# Designing a minibinder against a VapC family toxin

The target was a type II toxin-antitoxin system VapC family toxin from Actinomycetes.

Target sequence: MILPITVLAEACYLIDRFGGPIAEAQFLDSVRSEPTRQFRPVDLTDADLRRMSELVRQYADRRLGGTDASLVAVAERLGITTIATVNRRDFDNVRPRHVPAFTIVPS

Starting minibinder: SPGAVVISRDHIESFPKKIAAALRGDESAAKKELRELREKAKTDPSYRRLFDFNIALVKAFAKGHGDPDLLPRVLA

Predicted complex (target, then binder):
């Protein structure tokens, strides 16, 4: 599971909101856990920020936000074709540069 | 690696709400979602990664609230 650093920050906010600060700390401990690196946080590069700016401008009519743009940029850079979202419509018309369309789970 | 998935904030917002309800005694939504993911995870590595992520969230909430029976309830 790939977590862009932007999504990790939002995960911390939402887990604290619904589960409290101890649940948030336990989640962060699970992100640190080895040996399998079940969850991989990913930093943004300068190239990712440039790509995010392009995506936000391209999809301004849909209000593609910076967090979702960071997800697209990281997926493009890492060659990842599958996105986990409950809001398929947020990504249905997003056209990544490395494949014709994302695969959405759950479908 | 097979089944590599990038996770969105919308997914992270959805499932923690269901875990919170399970802590209050209404595990129906979390149970349903985990059952559906587990079935698809048998043949799809991306669903296995999503299932495992959701299980880690349940474990974090269980430890945070001192509820060792939360995970059994949502997997029943």

Every structure and effect described here came from prediction, so real binding may differ.

## The target's tail and the paired strands

We begin with L37M, in the binder's second helix, where leucine only grazed target P106. This mutant was predicted to bind worse. Methionine found no lasting contact, and binder V5 and I12 lost touch with target I83 and L14, though why was unclear.

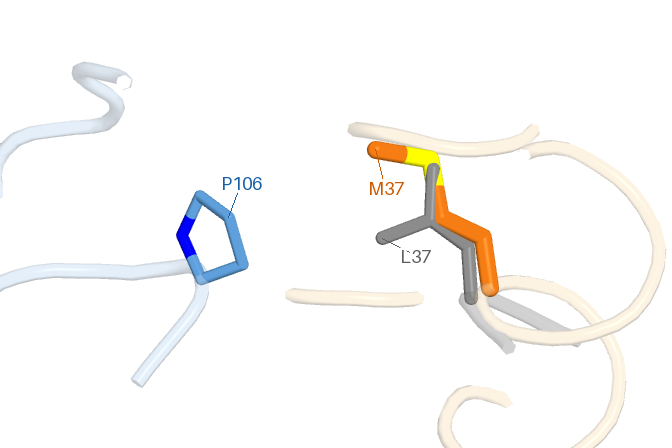
L37M beside target P106, with the old side chain gray, the new one orange and target residues blue. Each close-up shows one of several predicted models, with close polar atoms joined by dashes; the text goes by what most predictions agree on, which may be fewer bonds.

Next came V6I with K40R. Valine sat on the binder's strand, against target I2, P4, L71, A75 and I80, while the lysine brushed target S107. Predicted binding improved, making this the running best. Isoleucine also reached target V74 and I83, whereas arginine stayed peripheral. Its extra carbon may have let isoleucine fill the hydrophobic pocket better, but neither mutation was tried alone.

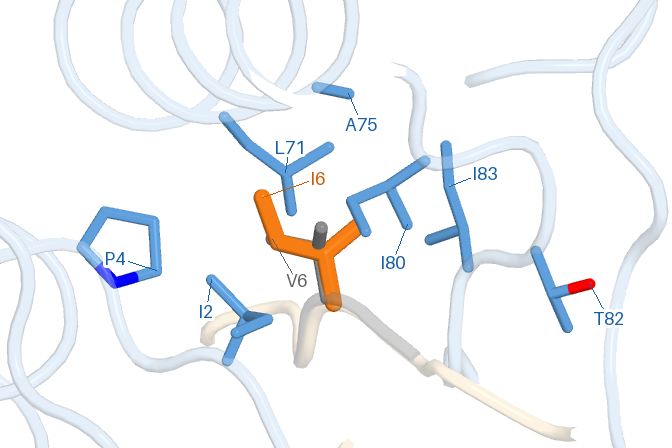
V6I among target I2, P4, L71, A75, I80 and I83.

Then we had E13L with S46Q. The glutamate, in the first helix, lay against target L14; the serine, in the third, skimmed target T82 and V105. This was one to drop, with far worse predicted binding. Leucine kept L14 and glutamine hydrogen-bonded to T82, so their contacts did not explain the loss.

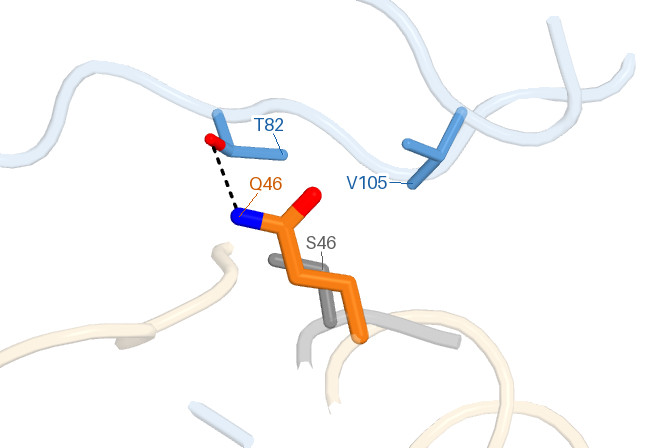
S46Q near target T82 and V105.

Back on the strand, V5S replaced a valine resting on target M1, T82 and A84. In the model, it seemed to hurt binding badly. Serine kept the backbone hydrogen bond to target I2 but lost A84, and binder L50 and F53 lost target V105 and M1. A small polar group probably could not hold this hydrophobic cluster together.

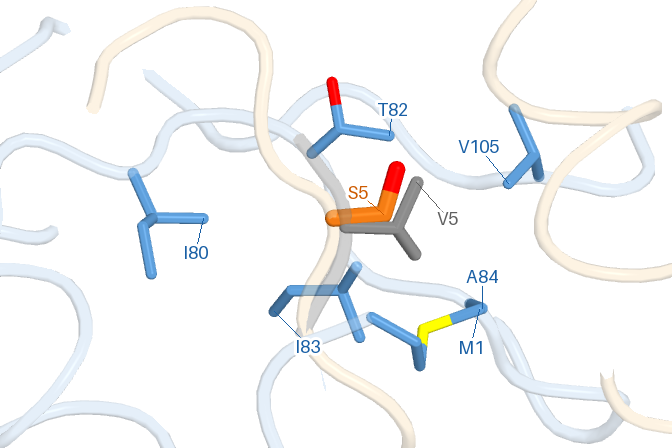
V5S with target M1, T82 and A84.

Further along, I7V shortened a side chain touching target M1, L3 and A84. The mutant was predicted to bind about equally well and was not kept. Valine gave up A84 but preserved the strand pairing, and binder F53 picked up target L3, perhaps compensating.

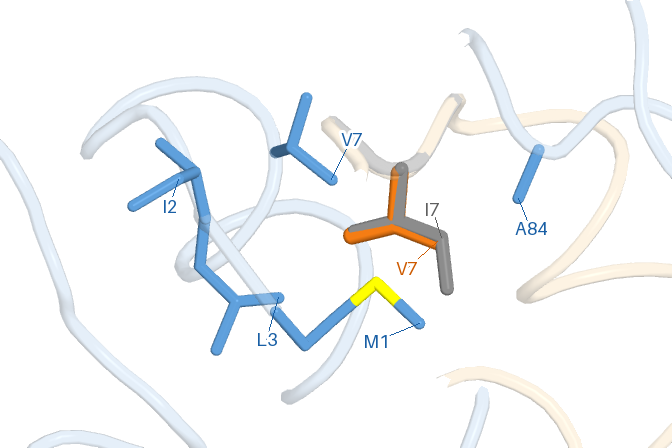
I7V with target M1, L3 and A84.

## The helices against the target's surface

Now consider H11F with H65N. Binder H11, in the first helix, had only glancing contact with target A84, T85 and V86; H65, in the third, hydrogen-bonded to the backbone of target G19. Binding-wise, the prediction improved, and this became the running best. Phenylalanine settled against target A84, T85 and P106, while asparagine preserved the hydrogen bond. The nonpolar ring was the likelier contributor, although the mutations were not separated.

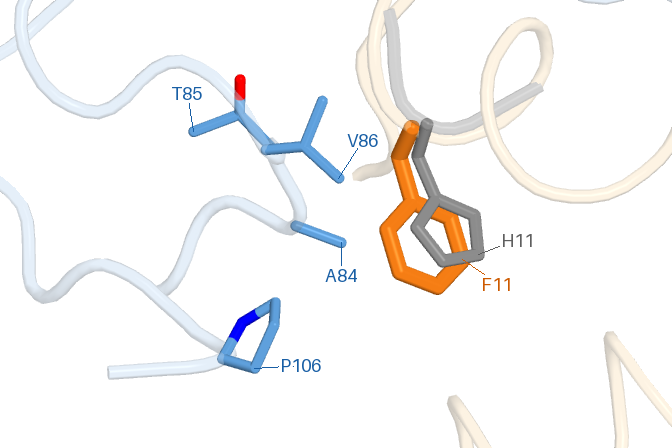
H11F with target A84, T85, V86 and P106.

R40G came with F53Y. By now the arginine hydrogen-bonded to target S107, and the phenylalanine, in the third helix, met target M1, F27 and F39. The verdict was to drop it, as modelled binding was worse. Glycine lost the bond and tyrosine lost M1. A helix loosened by glycine, or a hydroxyl in a greasy patch, could have been responsible.

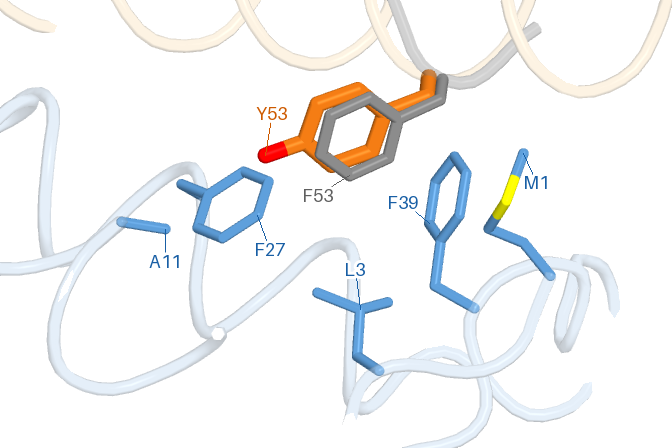
F53Y with target M1, F27 and F39.

S14H and A60K enlarged two small binder residues, serine against target V86 and alanine against target Q26 and F27. The model suggested that this hurt binding severely. Both positions kept their partners, but binder F53 and L57 lost F27, and binder F61 lost target A23. Lysine may have propped the third helix away from the target.

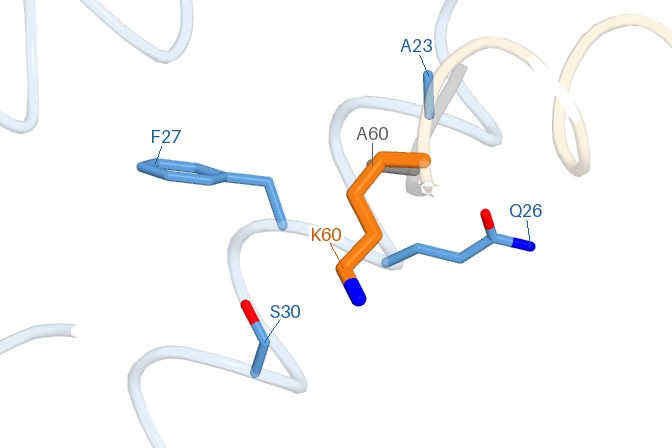
A60K with target A23, Q26, F27 and S30.

The next mutant combined F11D and L57T. The ring had covered target A84, T85 and P106, and the leucine, in the third helix, had touched target I15 and F27. It was predicted to bind far worse. Aspartate hydrogen-bonded to the backbone of target V86 but left A84 and P106, and threonine lost F27. The polar bond apparently could not repay the lost hydrophobic packing.

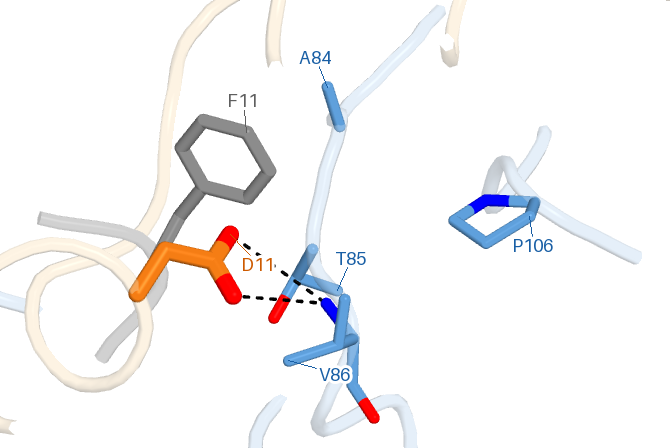
F11D with target A84, T85, V86 and P106.

S14F was paired with F61M. The serine adjoined target V86, while binder F61, in the third helix, spanned target I15, F18, G19 and A23. Computed binding was greatly impaired. F14 gained no new partner and methionine retained only F18, suggesting that a flexible chain was a poor substitute for the broad ring, though bulk at 14 may also have cost something.

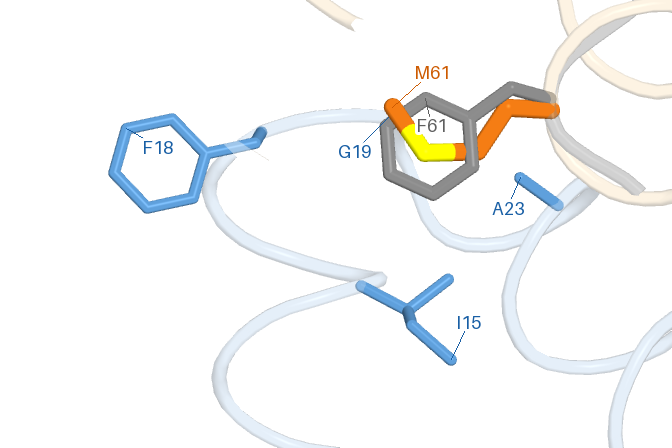
F61M with target I15, F18, G19 and A23.

Staying in the third helix, L50M and L57Y replaced leucines touching target A84 and V105, and target I15 and F27, respectively. This one was dropped for much weaker predicted binding. Methionine added target M1 and P106, and tyrosine kept its partners, but binder F11 lost P106 and binder F61 lost target A23. The larger side chains may have displaced their neighbours.

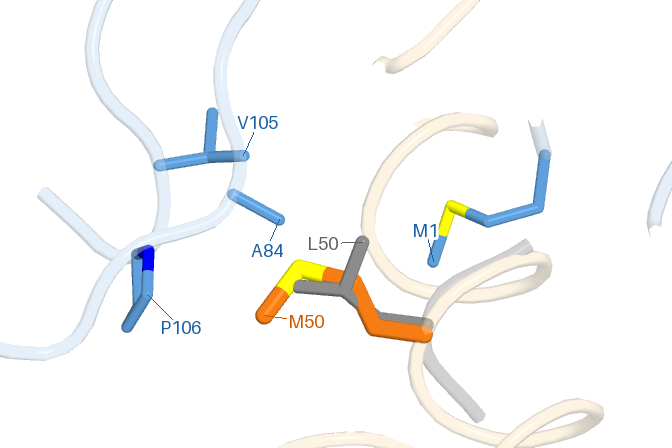
L50M with target M1, A84, V105 and P106.

## The binder's strand and third helix

I6F and A60H changed the isoleucine in the strand's pocket and the alanine facing target Q26 and F27. In the prediction, they seemed to do binding serious harm. Histidine gained a hydrogen bond to target S30, but phenylalanine lost target I83, and the backbone bond from binder I7 to target I2 disappeared. The ring may have pried the strands apart; crowding at 60 was also possible.

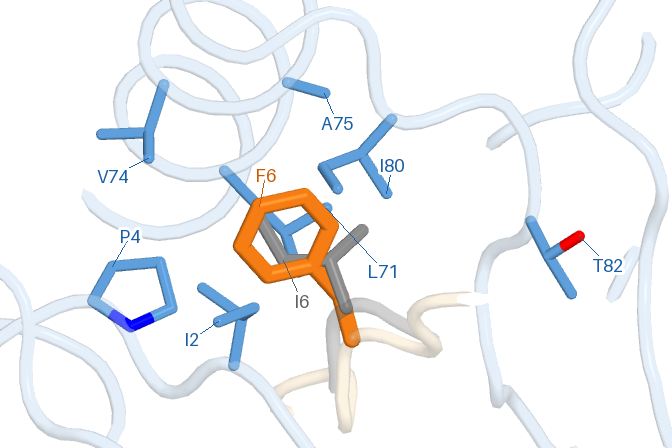
I6F among target I2, P4, L71, V74, A75 and I80.

A4W arrived with F61I. The alanine, in the loop before the strand, was marginally in touch with target I80 and T82; the phenylalanine covered target I15, F18, G19 and A23. The mutant was expected to bind worse. Tryptophan reached target M1, I2 and I80, but isoleucine lost I15 and F18, again suggesting that this patch suited a ring.

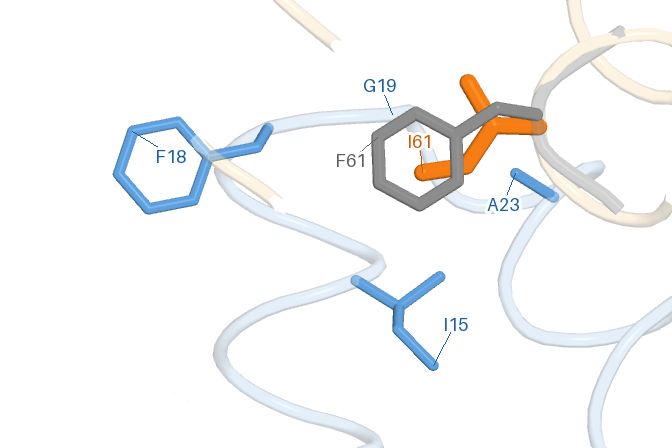
F61I with target I15, F18, G19 and A23.

Next were V5W and D52S. Valine had lain against target M1, T82 and A84, while the aspartate, in the third helix, skirted target Q38 and F39. Binding, as modelled, was sharply impaired. Serine made no persistent contact. Tryptophan traded A84 for target V105, which binder L50 lost. Taken with V5S, this suggested that position 5 needed a compact hydrophobic residue.

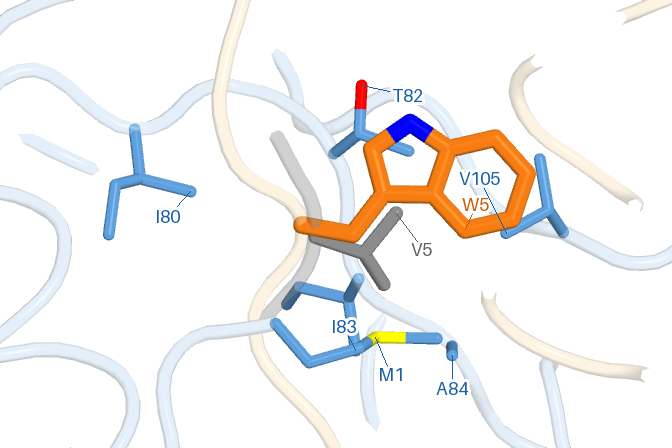
V5W with target M1, T82, A84 and V105.

I6W was combined with D10Y. Isoleucine occupied the strand's pocket, and the aspartate, in the first helix, hydrogen-bonded to target N87 near the like-charged target D90. This was another to drop, with worse predicted binding. Tryptophan left the pocket for target T82 and V105. Its backbone now paired with target I2, and tyrosine's with target A84. The strand had apparently slipped out of register, perhaps because tryptophan did not fit.

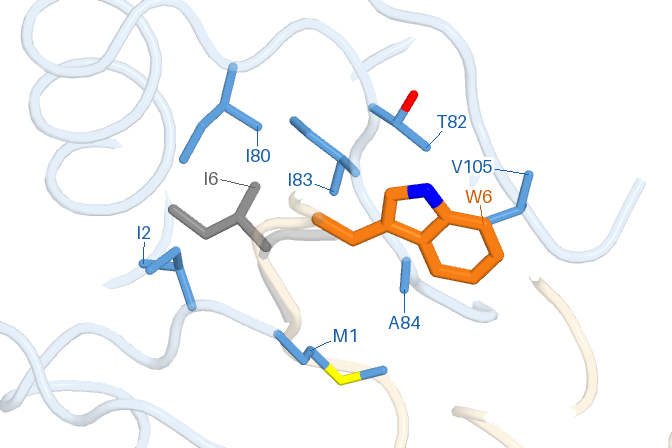
I6W with target I2, I80, T82 and V105.

## The first helix beside target F18

P16V replaced a proline in the binder's first helix that leaned on target F18. It seemed to help predicted binding greatly and became the running best. Valine kept F18, while binder I7 touched target A84 and binder D10 took over from binder S8 in hydrogen-bonding to target T85. Proline lacks the backbone NH that helices use for hydrogen bonding, so replacing it may have let this helix seat better.

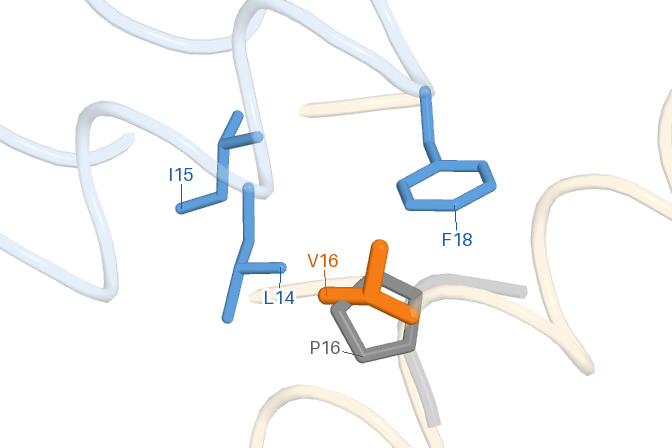
P16V with target L14, I15 and F18.

## What this target wants from a binder

The best design overall carried V6I, H11F, P16V, K40R and H65N. It had a confidently modelled interface and was predicted to bind far better than the start.

Final sequence: SPGAVIISRDFIESFVKKIAAALRGDESAAKKELRELRERAKTDPSYRRLFDFNIALVKAFAKGNGDPDLLPRVLA

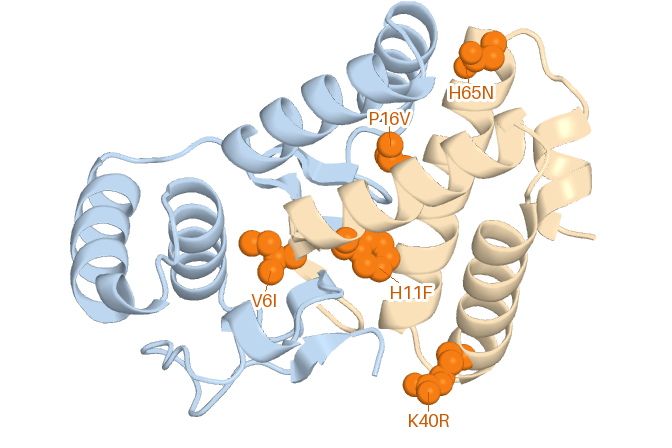
The final complex, with the target pale blue, the binder pale orange and side chains that differ from the start as orange spheres.

The predictions favored a binder strand at positions 5 to 8, paired with target I2, T82 and A84 and carrying compact, branched hydrophobic side chains: valine at 5, isoleucine at 6, and either at 7. In the first helix, they favored phenylalanine at 11, against target A84, T85 and P106, and valine over proline at 16, beside target F18.

Along the third helix, the preferred designs kept leucine at 50 and 57 and phenylalanine at 53 and 61, covering target V105, M1, F39, F27, I15 and F18. Polar residues held the edges, with binder R9 forming a salt bridge to target E10, binder R40 and Y47 bonding to target S107, and binder N65 to the backbone of target G19.

The predictions argued against serine at 5, aromatic bulk at 5 or 6, larger residues at 14 or 60, polar replacements at 11 or 57, and losing the ring at 61. Most of those warnings came from paired mutations, so individual blame remained uncertain.